# Nanobody design against a DUF2007 domain-containing protein

Target, a DUF2007 domain-containing protein from Parvularculaceae: MSLVEIMILEDAGSISFVENVLRSENIVFRVAGDDHSPGRRPRLLVAKDDLEHAYNLLIEIGFEKRVYSKPRLGLQ

Starting nanobody, numbered sequentially along the chain: EVQLVESGGGLVQAGGSLRLFCAASGFTVSEYNMAWLRQAPGKRREWVALITTSGSTYYADSVKDRFTISRDNAKNTVSLQMNSLKPEDTAIYFCARLGPGRARLWGQGTQVTVSS

Structure prediction before any mutation:
Amino acid sequence: MSLVEIMILEDAGSISFVENVLRSENIVFRVAGDDHSPGRRPRLLVAKDDLEHAYNLLIEIGFEKRVYSKPRLGLQ
Amino acid sequence: EVQLVESGGGLVQAGGSLRLFCAASGFTVSEYNMAWLRQAPGKRREWVALITTSGSTYYADSVKDRFTISRDNAKNTVSLQMNSLKPEDTAIYFCARLGPGRARLWGQGTQVTVSS
């Protein structure tokens, strides 16, 4: 199972919200880098098999300005 | 029948307060993660607040310290107390059930309008 980085998370509240939404949809995900240097932001990674589902969902729930572009994600 | 019904919206002056209610039927609110989201004119939906099954609460930065989500298990409702309202808070507010798997459920929304 490979994980694909799909967006940067801005704050703890957004991390918690997104985790609960993705978990509710049975999307496999991980949050990486959430306690490092001040210049570094946590990143959301999702399983490649769930990538298009996660992309569409994150747009729907208000993260359109944060989710990486379809070309960057390899989506058509 | 499973549904969510929002109420309590209206017109309020900036700096004022309003309390929204979300009445659930067909399921027990304490068994699900519950959320409030909002959609302003010309914008996509954005999350506002989350209350988990354990009772933990989380807020979007734009509303933190002004809004409070709570749950009344006896009335089977979730509410959103909104204080220090700003014109930027003008939106349709939606209650949502976050389900395990694909059991996500939305209400039809209640309009909040904050005048300057």

All structures and binding effects here come from computation, not measurement.

1. Looking at N33L with A35R, the predicted binding verdict is unfavorable against the starting template. Both sit in CDR1, where N33 only grazes target N20 and A35 makes no lasting contact. The mutant has no reliable pose. A long, charged arginine may fit poorly near the target's hydrophobic F17, but either change could be responsible.

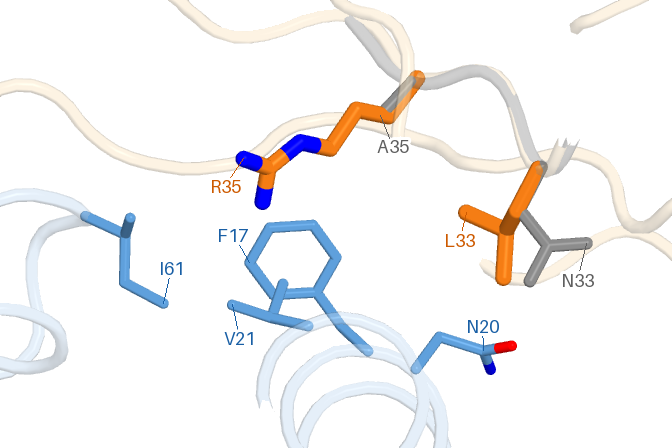
N33L and A35R on the template's pose near target F17 and N20, with old side chains gray, new ones orange and target residues blue. The close-ups each come from a single predicted structure, whose polar contacts are dashed; the text counts only contacts that most of the models share.

2. In terms of binding the target, Y58R with G99A is predicted to make the binder inferior to the template. In CDR2, Y58 rests against target S16, while G99 in CDR3 brushes target S24. No dependable pose emerges, perhaps because the ring's packing or the glycine's flexibility is lost.

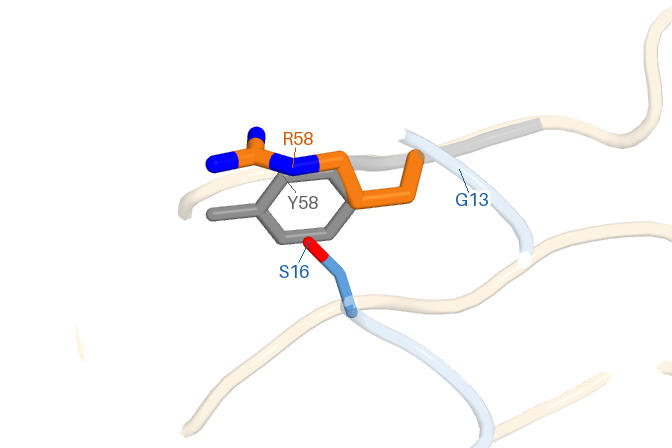
Y58R on the template's pose, with target G13 and S16.

3. Modelled binding by the A35L, L98Q mutant resembles that of the template. L35 just reaches target F17. In CDR3, Q98 keeps the leucine's packing on target V21 and adds a hydrogen bond to target E25. The new contacts bring no net benefit, so the template stays.

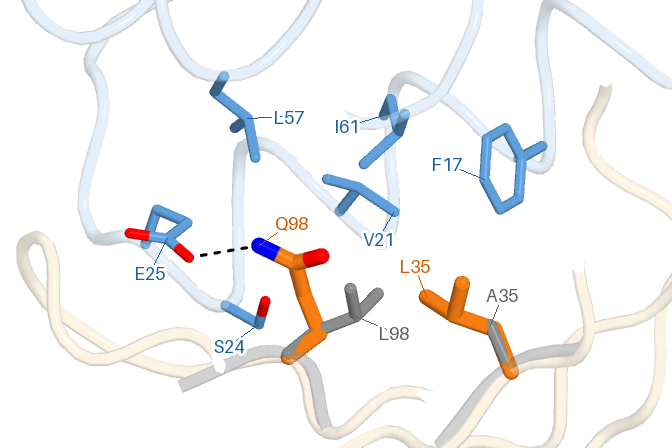
L98Q and A35L, with the old binder laid onto the new pose, near target F17, V21 and E25.

4. L50M is a predicted gain for binding. This CDR2 position lies against target F17 and N20 with either side chain, and binder L98 now also packs against F17. Unbranched, flexible methionine probably settles more easily on this helix face. The mutant becomes the template.

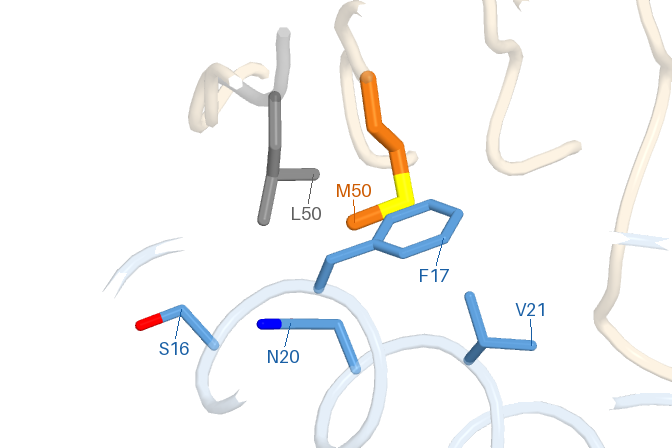
L50M with target F17 and N20.

5. Looking at M50I with Y59S, the computed verdict is strongly unfavorable. M50 covers target F17 and N20, whereas Y59 in CDR2 only skims target G13. The mutant cannot be placed with confidence. Isoleucine branches next to the backbone and may lack methionine's reach, though the lost tyrosine could also matter.

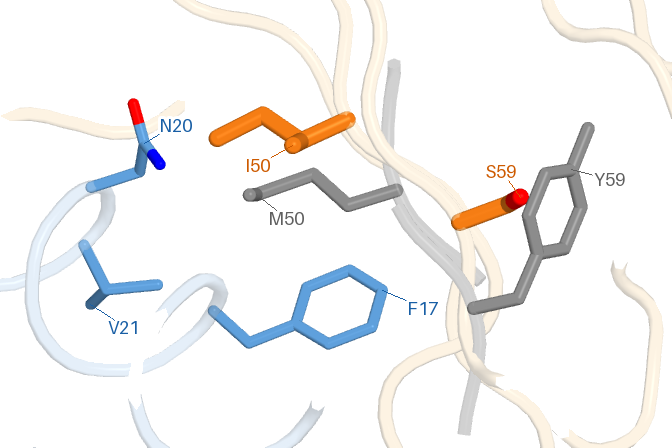
M50I and Y59S, with target F17, N20 and V21.

6. For binding the target, R104W is expected to leave the binder inferior to the template. In CDR3, R104 forms salt bridges with target E25 and E60 and lies against target L57 and E60. Tryptophan cannot replace that charge pairing, which may be why this mutant finds no reliable pose.

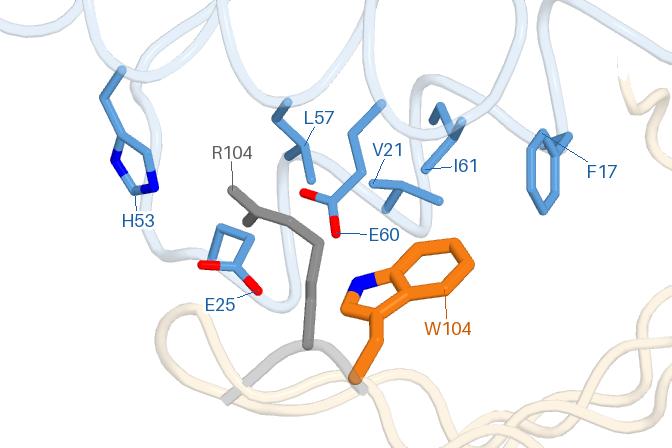
R104W with target E25, L57 and E60.

7. Predicted binding by the T52F, P100K mutant trails the template's by a wide margin. T52 in CDR2 lightly touches target N20, and P100 in CDR3 does the same with target S24. The mutant's pose is uncertain. Such faint contacts explain little, though a bulky ring or a loosened loop could disturb the fit.

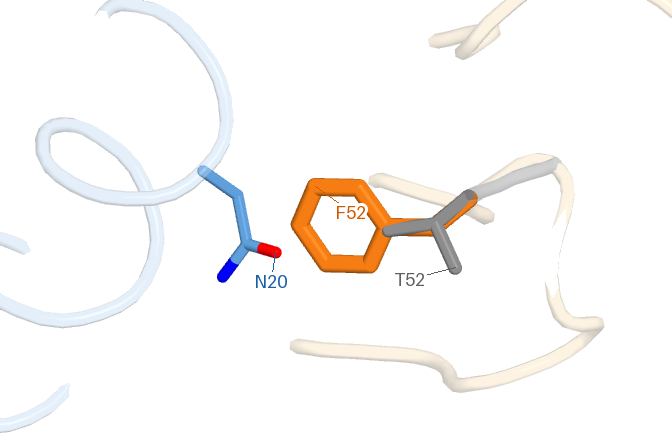
T52F on the template's pose, with target N20.

8. Y58Q with L98V is a large predicted loss for binding. In the template, Y58 leans on target S16 and L98 on target F17, and the mutant yields no trustworthy pose. Both changes remove nonpolar surface from the same target helix, a plausible shared cause.

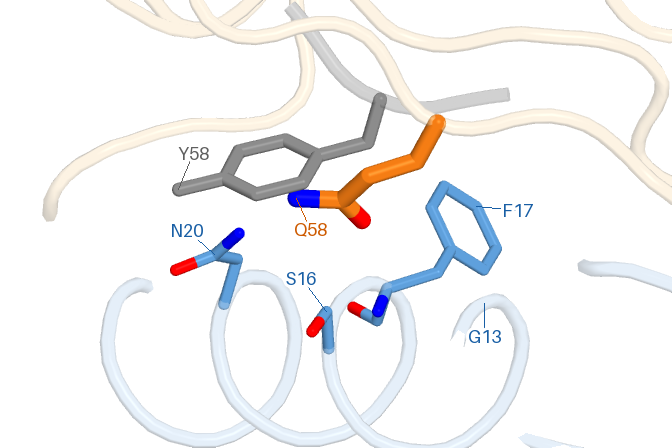
Y58Q with target G13, S16, F17 and N20.

9. Looking at Y58F with G101R, the predicted verdict is neutral. F58 rests on target S16 as the tyrosine does, suggesting that the hydroxyl is dispensable. In CDR3, the backbone of G101 hydrogen-bonds to the backbone of target S24, while that of R101 bonds to target E25 instead. Neither change is kept.

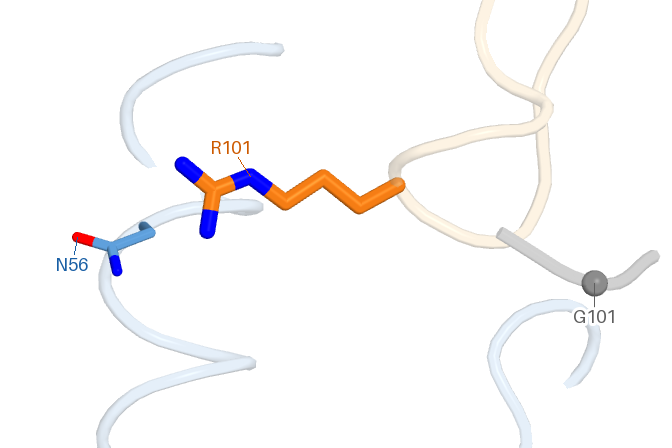
G101R, with the old binder laid onto the new pose, and target N56.

10. In terms of modelled binding, Y58R with G101K makes the binder inferior to the template. R58 trades packing on target S16 for a hydrogen bond to it. K101 loses the backbone bond to target S24 and only grazes target E25. Together with mutants 2 and 8, this suggests that long polar side chains suit position 58 poorly, although each comes with a second change.

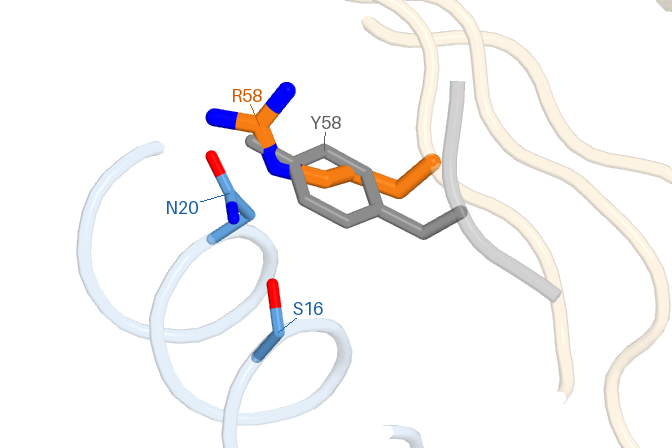
Y58R with target S16 and N20.

11. Computed binding by the N33T, R102Q mutant trails that of the template. The binder adopts a different pose. Where N33 brushes target N20 and S24, T33 packs against target I61 and hydrogen-bonds to the backbone of target E60. In CDR3, R102 both packs against and hydrogen-bonds to target H53, while Q102 holds no stable contact. Losing that anchor may let the binder shift.

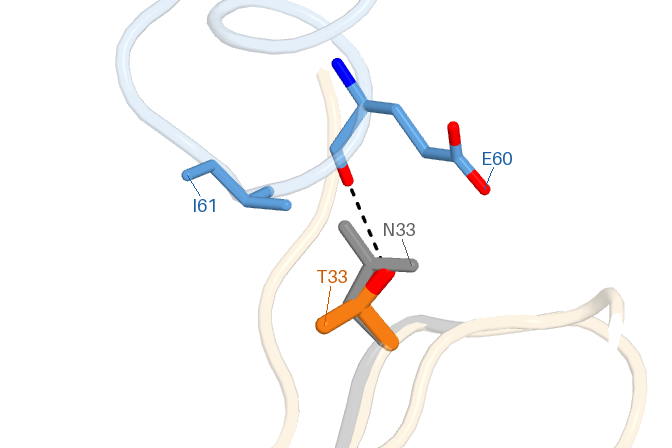
N33T, with the old binder laid onto the new pose, near target E60 and I61.

12. Y58P with G101R is a predicted gain for binding. P58 keeps the contact with target S16 and extends it to target F17. R101 gives up the backbone bond to target S24 and merely skims S24 and E25. Since G101R is also in the neutral mutant 9, the compact, nonpolar proline is the likelier contributor, but it is not tested alone. Both changes enter the template.

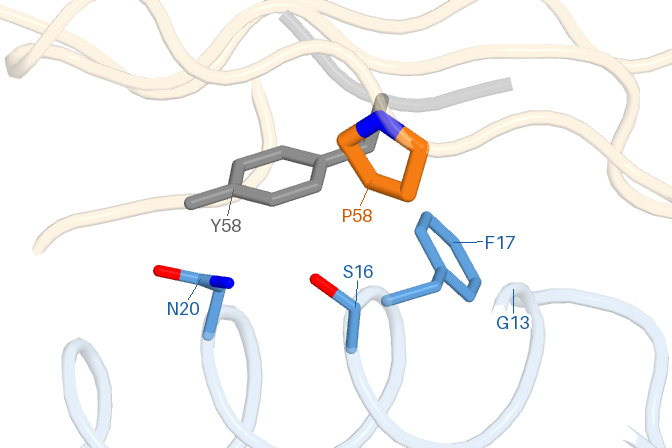
Y58P with target G13, S16 and F17.

13. Looking at N33D, the modelled verdict is strongly unfavorable. N33 lightly touches target N20 and S24, and D33 still touches N20, so the contacts hardly account for the drop. The two side chains are similar in shape, which points to the cost of a negative charge beside a partly acidic surface.

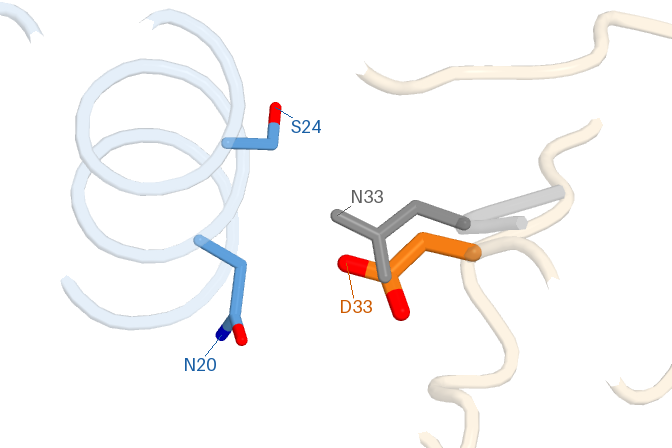
N33D with target N20 and S24.

14. For binding the target, M50F is predicted to make the binder far inferior to the template. F50 keeps methionine's contacts with target F17 and N20 and adds target V21. Touching more of the target need not mean fitting better, and the rigid ring probably crowds a site that suits a pliable chain.

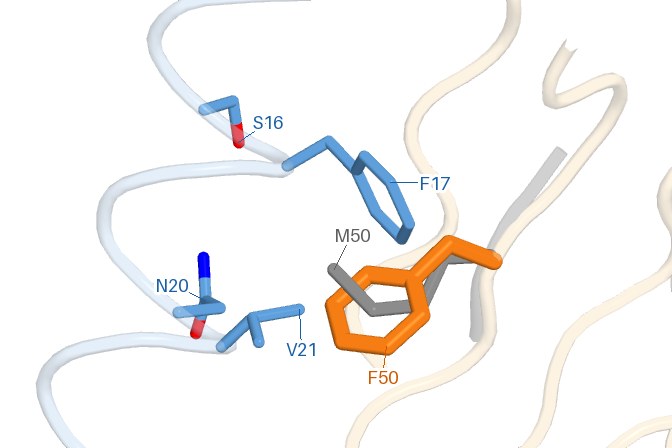
M50F with target F17, N20 and V21.

15. Predicted binding by the A35V, R104W mutant far surpasses that of the template. V35 packs against target F17, which alanine scarcely reaches. W104 gives up the salt bridges to target E25 and E60, but covers target V21, L57 and I61 and hydrogen-bonds to E25. The framework contacts also shift: binder R44 rests on target I59, and binder R45 and W47 make backbone-to-backbone hydrogen bonds with target G62 and I61, respectively. Binder R45 loses its bond to the backbone of target E60, and binder T52 and L98 no longer pack against target N20 and F17. Given mutant 6, tryptophan seems to need support from V35 or the changes adopted in mutant 12. This mutant becomes the template.

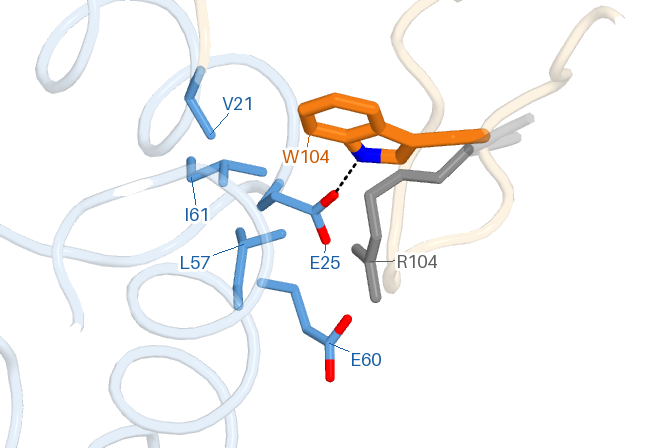
R104W with target V21, E25, L57, E60 and I61.

16. T53P is predicted to be binding-neutral. Neither threonine nor proline at this CDR2 position keeps a contact with the target, and the loop apparently tolerates the stiffer residue. The template is unchanged.

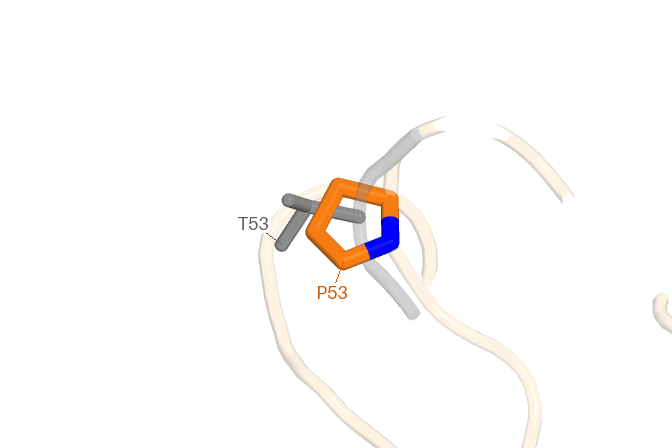
T53P, with no target residue close enough to be drawn.

17. Looking at V35A, the computed verdict is strongly unfavorable. Returning to alanine removes the packing on target F17. This single change shows that the template depends on V35, probably because its extra methyl groups fill a gap against the ring, and that W104 does not sustain the gain without it.

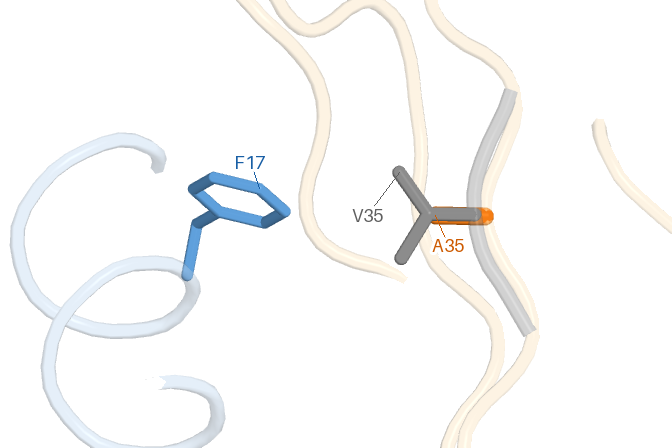
V35A with target F17.

The best design overall is mutant 15, which carries A35V, L50M, Y58P, G101R and R104W. It has a confidently modelled interface and is predicted to bind far better than the start.

Final sequence: EVQLVESGGGLVQAGGSLRLFCAASGFTVSEYNMVWLRQAPGKRREWVAMITTSGSTPYADSVKDRFTISRDNAKNTVSLQMNSLKPEDTAIYFCARLGPRRAWLWGQGTQVTVSS

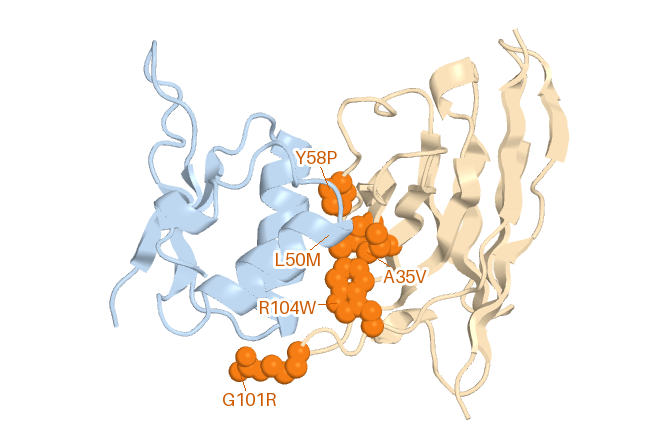
The final complex, with the target pale blue, the binder pale orange and side chains that differ from the start as orange spheres.

The predictions favor close, nonpolar packing around target F17, supplied by valine at binder position 35, flexible methionine at 50 and framework W47. Proline at binder position 58 suits target G13 and S16. The neighboring patch of target V21, L57 and I61 takes tryptophan at binder position 104 when V35 is present, with support from binder L37 and L98.

Polar contacts surround this core in the final model. Binder R44 pairs with target E64 and binder R101 with target D50, while binder R102 lies against target H53 and L57. Target E25 accepts hydrogen bonds from binder W104 and the CDR3 backbone, and binder R45 and W47 bond to the target backbone at G62 and I61. Binder D61 remains close to the like-charged target D11, and no change there is tested.

The predictions argue against aspartate at binder position 33, phenylalanine at 50, and alanine at 35 alongside W104. With less certainty, because these come from paired changes, they also disfavor arginine at 35, isoleucine at 50, long polar side chains at 58 and the loss of R102.